The target is a DUF721 domain-containing protein from Streptomyces.

Target sequence: MGGVMGRWPQIVGDDLANHCVPLRYDEDPAARVLTVSCDSTAWATQLRLLAPQLVARLNADLGQGTVRMIKVVGPGARSAGSGRCGRPAARGPATPTAEALLSPGR

Starting binder sequence: SDDDDDDDEERRLIRANARSMYRLYLDLKDLGLIPPSSVPKIERAYERARKTMAGVKEFARVINAAVAAA

Co-folded model of the target and the binder:
Amino acid sequence: MGGVMGRWPQIVGDDLANHCVPLRYDEDPAARVLTVSCDSTAWATQLRLLAPQLVARLNADLGQGTVRMIKVVGPGARSAGSGRCGRPAARGPATPTAEALLSPGR
Amino acid sequence: SDDDDDDDEERRLIRANARSMYRLYLDLKDLGLIPPSSVPKIERAYERARKTMAGVKEFARVINAAVAAA
Repeated sequence: MGGVMGRWPQIVGDDLANHCVPLRYDEDPAARVLTVSCDSTAWATQLRLLAPQLVARLNADLGQGTVRMIKVVGPGARSAGSGRCGRPAARGPATPTAEALLSPGR
Repeated sequence: SDDDDDDDEERRLIRANARSMYRLYLDLKDLGLIPPSSVPKIERAYERARKTMAGVKEFARVINAAVAAA
């Protein structure tokens, strides 16, 4: 897996990449689910609209059958677990799958 | 060219999403995944997608239908 994470901004564009980050990519052949977290409900709704295009685009780049579906999770992933004071803010990237991060572009 | 006085997050959201969708659409078209007969409708929908959230939703619908039909 060459790294969905490494190409994320190039695929979705800088604006979306700044507001939506991949949390996890489950490579299990039965799953093949890319989970993406967005920093607001508005961005999550937009990414869900993009999801079919994005699946097709990722598979064209990575090989057919690589991504089966995209799961979009809204802001804070259900809770403000970061514990920051004031208004909840977008968190930094969640831990992606080990394969995507542990395989930097050689 | 500059849009420094724009504090409307909704406008930024609309523009960013429209650009991302159009970018993905162009890639899919180049890969042969968009029926040529759908292109004019998609291009018209993009013009509205740049301006309103309703346009963004329609743009997404039109592209998604084209991809499914390919």

All structures and binding changes here come from computation, and none was confirmed by measurement.

Binder L13, in helix 1, rests against target A42, W43 and Q46. If the L13R mutant were made, would it lose grip on the target?

Result: Yes, its predicted grip loosens sharply, and no reliable bound arrangement emerges. A long, charged arginine probably suits this largely nonpolar patch poorly. The starting design remains the parent, the best so far and the basis for the next edit.

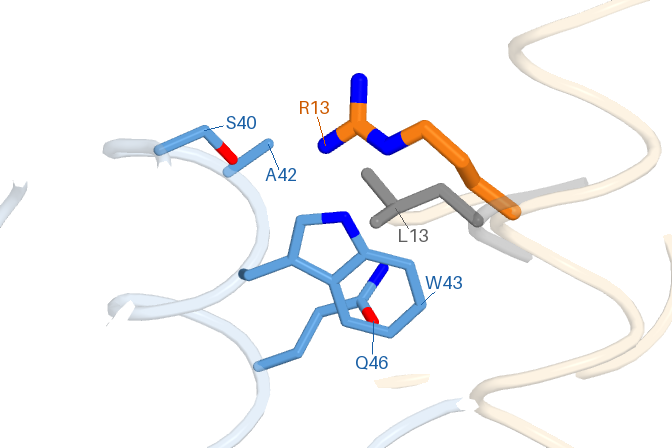
L13R overlaid on the parent's pose near target A42, W43 and Q46, with the old side chain gray, the new one orange and target residues blue. These views use one predicted model apiece and draw its polar contacts as dashes; the description keeps to bonds found in a majority of the models.

Binder S20, in helix 1, touches target V12 and hydrogen-bonds to its backbone. Is S20A worth synthesizing if the goal is tighter binding?

Result: Probably not; predicted binding looks about the same, so S20 stays. Alanine contacts target L16 instead, and binder R23 loses its hydrogen bond to target Q10. The serine hydroxyl seems dispensable in this parent.

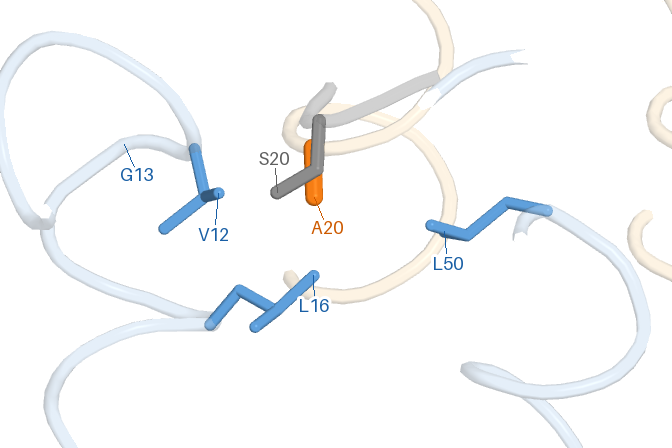
S20A with target V12, G13, L16 and L50.

Binder I14, in helix 1, has no consistent contact with the target. Is I14Y tolerated without loss of affinity?

Result: Yes, with predicted affinity essentially unchanged, and the edit is not kept. Tyrosine only grazes target Q46, so the position probably lies too far outside the interface to matter much.

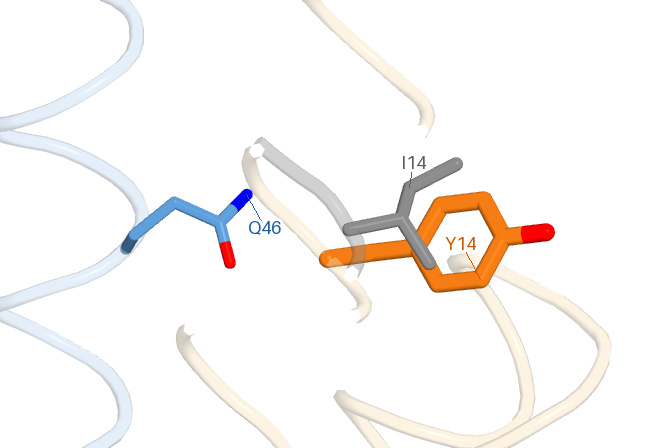
I14Y beside target Q46.

In binder helix 3, I63 lies against target Q53, while V67 just brushes target A56. Would the I63V/V67L mutant hold the target more loosely?

Result: No, its predicted grip tightens, and it becomes the parent. Both new side chains contact target Q53. In helix 1, binder N17, L24 and L31 gain contacts with target W43, L54 and A60 respectively, although L13 loses A42 and Q46, and S20 loses its bond to V12. The binder may settle into a better fit, but neither edit can be credited alone.

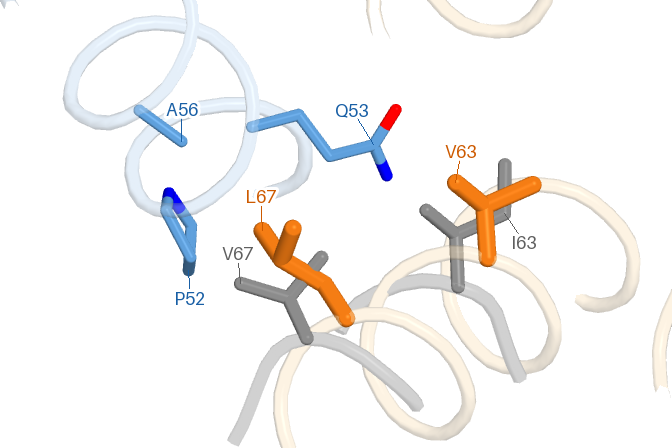
I63V/V67L with target P52, Q53 and A56.

Binder L24, in helix 1, sits against target Q53, L54 and R57. Is L24A worth making for tighter binding?

Result: No, it is predicted to bind far worse, with no dependable docking, and L24 stays. Alanine's methyl group probably leaves a gap where leucine covers a nonpolar part of the target.

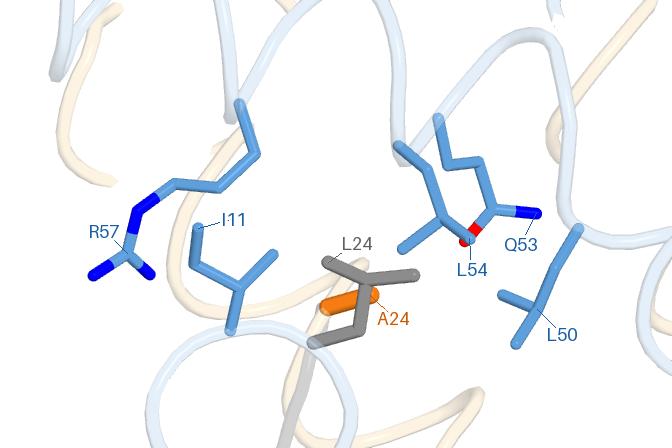
L24A with target I11, L50, Q53, L54 and R57.

L24I gives that same binder leucine, next to target Q53, L54 and R57, a different branching pattern. Is it tolerated without loss of affinity?

Result: Yes, computed affinity is about level, and the parent stands. Isoleucine keeps target L54 and trades Q53 and R57 for V12 and L50. Enough aliphatic bulk seems to matter more here than its exact shape.

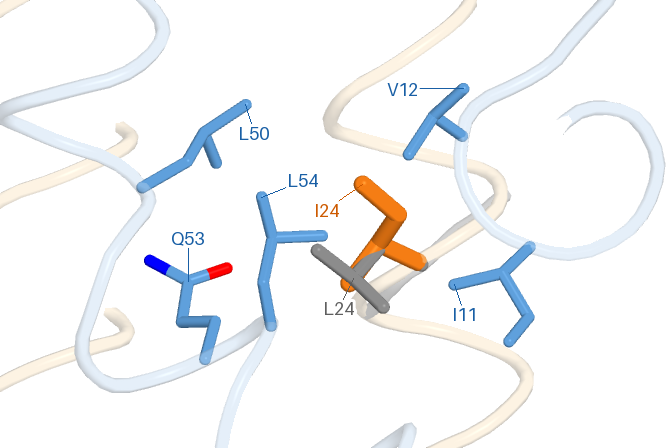
L24I with target I11, V12, L50, Q53 and L54.

Binder L67, near the end of helix 3, leans on target Q53. If L67W were made, would it lose grip?

Result: Yes, the modelled grip weakens greatly and no convincing complex forms, so L67 stays. Tryptophan's rigid double ring may be too large to lie against the target helix.

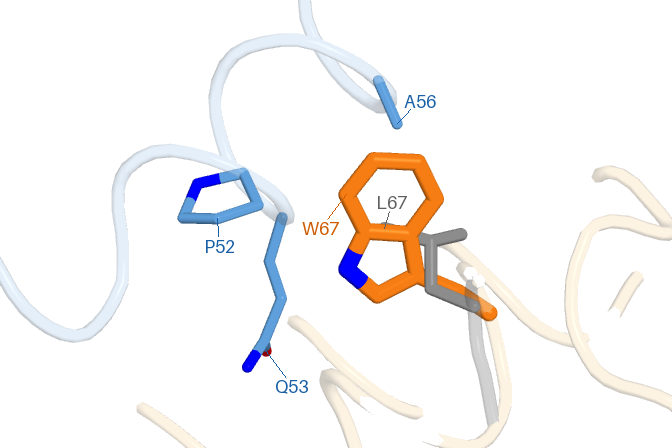
L67W overlaid on the parent's pose near target P52, Q53 and A56.

Binder N17, in helix 1, contacts target W43 and Q46. Does N17L merit synthesis if tighter binding is the aim?

Result: Yes, likely so; predicted binding improves, and this is the new parent. Leucine keeps the same partners. Binder L13 regains target A42, binder M21 and the V56 backbone engage target Q46, and binder A16 leaves target D15. Leucine probably suits the tryptophan ring better than a polar amide does, and it also favors a helix.

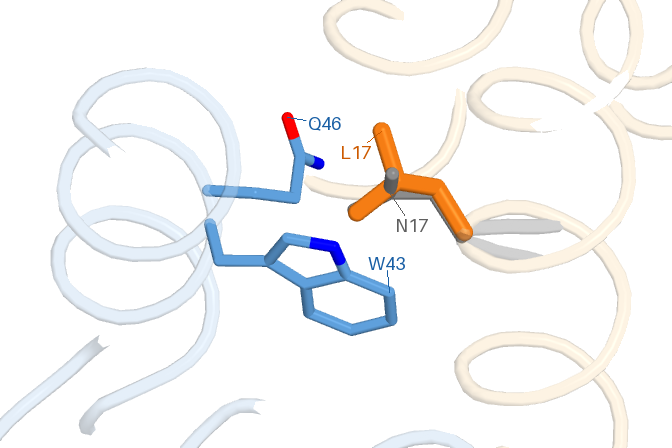
N17L with target W43 and Q46.

Binder L28, in helix 1, nestles against target Q53, A56 and R57. Can L28A be made without costing affinity?

Result: No, much of the predicted affinity is lost, the binding mode becomes uncertain, and the edit is dropped. Alanine is probably too short to cover target A56 and the hydrocarbon stems of its polar neighbors.

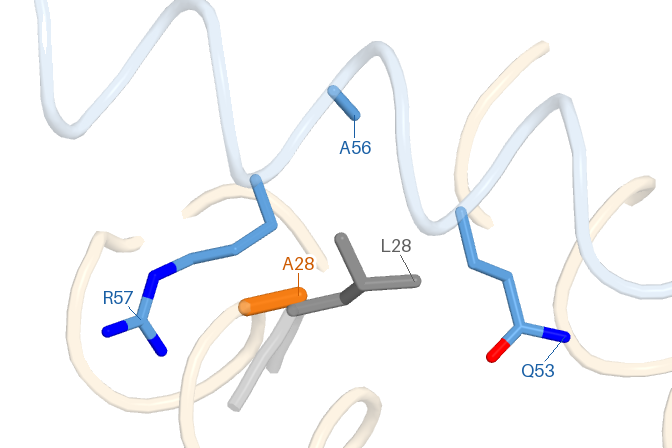
L28A with target Q53, A56 and R57.

Binder R19, in helix 1, forms a salt bridge with target D15, and binder L67 touches target Q53. Would R19Q/L67F loosen the binder's hold?

Result: Yes, the predicted hold is much weaker, and the parent stands. Neutral glutamine hardly reaches target D15, while phenylalanine shifts to target P52 and A56. Binder L28 loses A56, and binder V56 loses its bond to Q46. The missing charge pair, the bulky ring or both could be responsible.

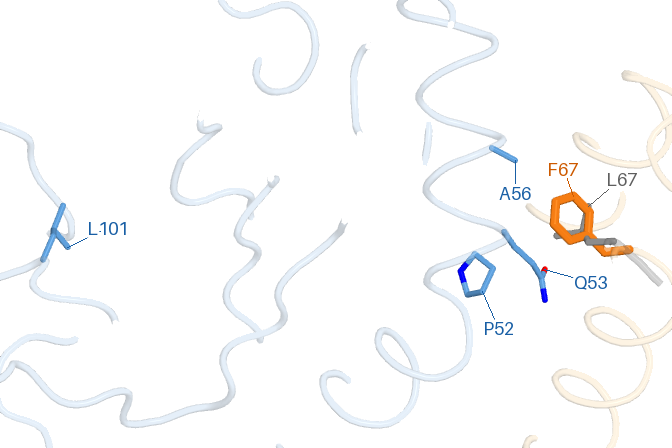
The L67F edit of R19Q/L67F, with target P52, Q53 and A56.

L28N puts a polar amide in place of the binder leucine that meets target Q53, A56 and R57. Is it worth synthesizing for tighter binding?

Result: No, it is expected to bind far worse, and L28 stays. Asparagine hydrogen-bonds to the backbone of target Q53 but gives up leucine's packing, and binder M21 and V56 lose their contacts with target Q46. Together with L28A, this suggests a need for nonpolar bulk that a hydrogen bond cannot replace.

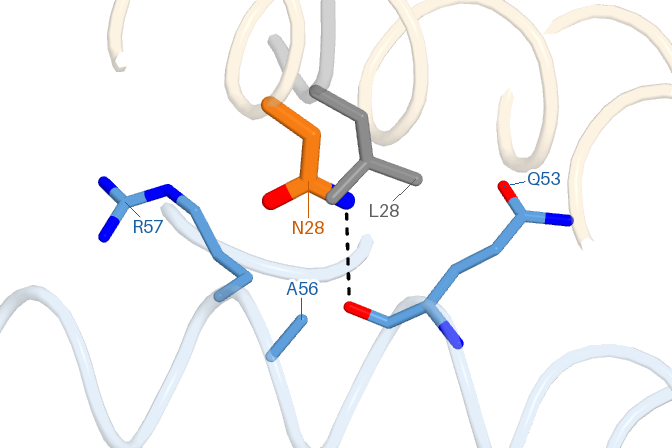
L28N with target Q53, A56 and R57.

In binder helix 3, K57 lies along target L49, and L67 against target Q53. Is K57L/L67F tolerated without loss of affinity?

Result: No, predicted affinity falls, and neither edit is kept. The new leucine only skims target T45 and L49. Phenylalanine spreads over target P52, Q53 and A56, while binder L28 loses A56 and R57. The ring may crowd out L28, which loses A56 in both L67F mutants, but the effect of L67F is never isolated.

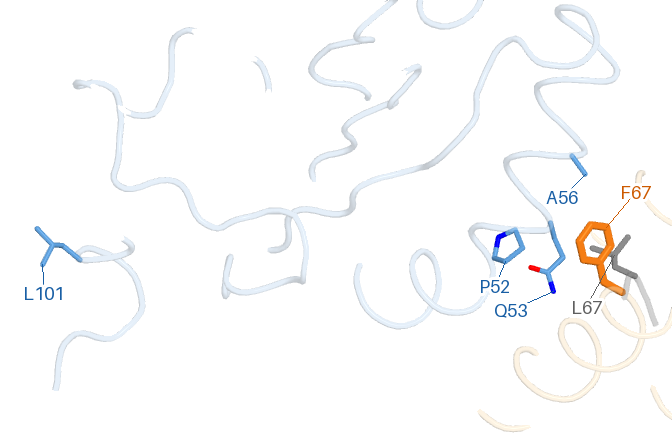
The L67F edit of K57L/L67F, with target P52, Q53 and A56.

Binder M21, in helix 1, presses on target Q46 and L50. If M21G were made, would it lose grip?

Result: No, the computed grip tightens, and this mutant becomes the parent. Glycine itself makes little contact, but binder S20 and the L17 backbone now hydrogen-bond to target Q46, while binder V56 lets go of it. Binder L24 also reaches target L50. Glycine usually destabilizes a helix, yet removing the methionine may let helix 1 sit closer to the target.

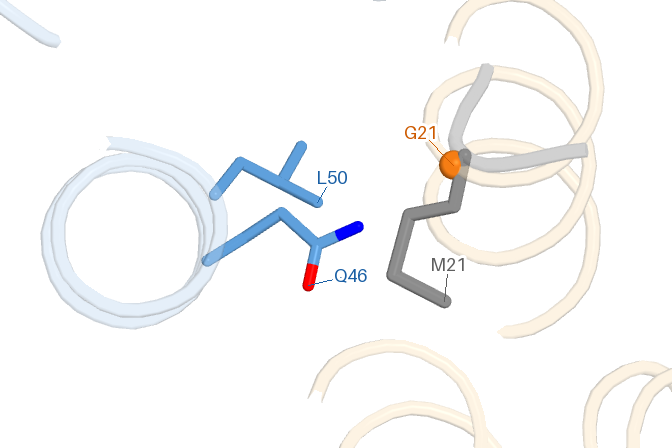
M21G with target Q46 and L50.

Binder R23, in helix 1, hydrogen-bonds to the backbone of target Q10. Is R23K worth making for tighter binding?

Result: Probably not; modelled binding hardly changes, so R23 stays. Lysine keeps the bond and also touches target V12 and G13. Either long, positive side chain appears able to serve as the donor.

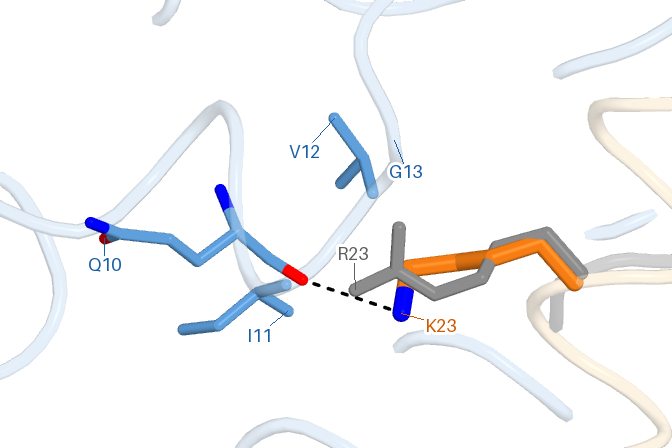
R23K with target Q10, V12 and G13.

In binder helix 1, L24 now contacts target L50, Q53, L54 and R57, and L31 touches target A60. Is L24Y/L31P tolerated with affinity intact?

Result: No, predicted affinity drops steeply, and the parent stands. Tyrosine contacts target V12, L50 and L54, proline makes no lasting contact, and binder S20 loses target L16 and Q46. The ring may prop the helix away, or proline may distort it; this mutant cannot separate the two.

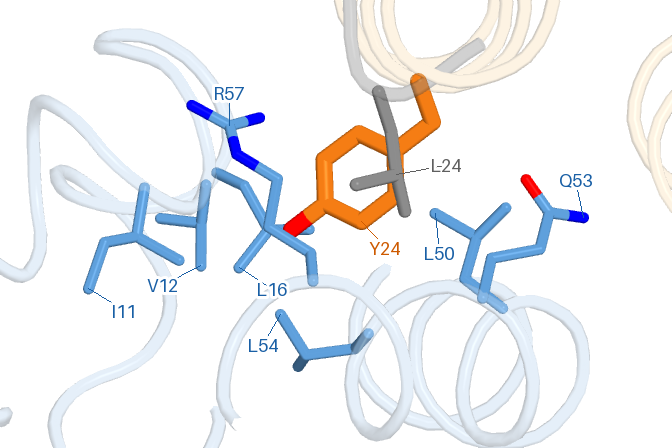
The L24Y edit of L24Y/L31P, with target V12, L50, Q53, L54 and R57.

Binder S20 now tucks against target L16 and W43 and hydrogen-bonds to target Q46. Would S20K lose grip on the target?

Result: Yes, its predicted grip loosens greatly, and S20 stays. Lysine retains only target L16. The binder also loses the L17 backbone bond to target Q46 and the R19 salt bridge to target D15. Since alanine was tolerated in an earlier parent, lysine's length or charge is a likelier cause than the missing hydroxyl.

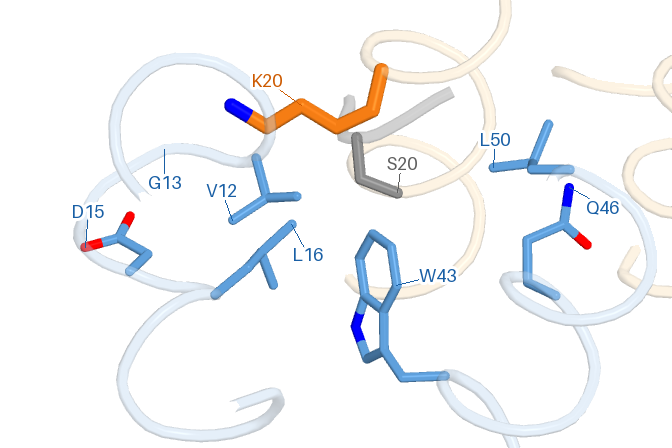
S20K with target D15, L16, W43 and Q46.

The best design overall carries N17L/M21G/I63V/V67L. It has a confidently modelled interface and is predicted to bind far better than the start.

Final binder sequence: SDDDDDDDEERRLIRALARSGYRLYLDLKDLGLIPPSSVPKIERAYERARKTMAGVKEFARVVNAALAAA

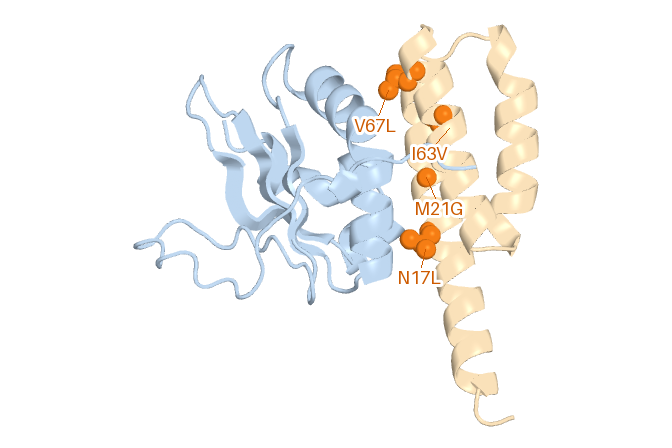
The final complex, with the target pale blue, the binder pale orange and side chains that differ from the start as orange spheres.

For this target, the predictions favor a helix 1 that presents aliphatic side chains: binder L13 and L17 against target W43, leucine or isoleucine at 24 against target L50 and L54, and L28 against target Q53 and R57. Between them, small residues at 20 and 21 appear to leave room for hydrogen bonds to target Q46. Binder position 23 takes arginine or lysine. The best design also keeps salt bridges from binder R19 to target D15 and from binder D27 to target R57, though neither was tested alone.

On helix 3, the favored arrangement puts binder V63 and L67 against target Q53, with binder K57, A60 and N64 engaging target L49. The predictions argue against arginine at binder position 13, lysine at 20, alanine at 24 or 28, asparagine at 28 and tryptophan at 67. Phenylalanine at 67, tyrosine at 24 and proline at 31 also call for caution, although each was tried only alongside another edit.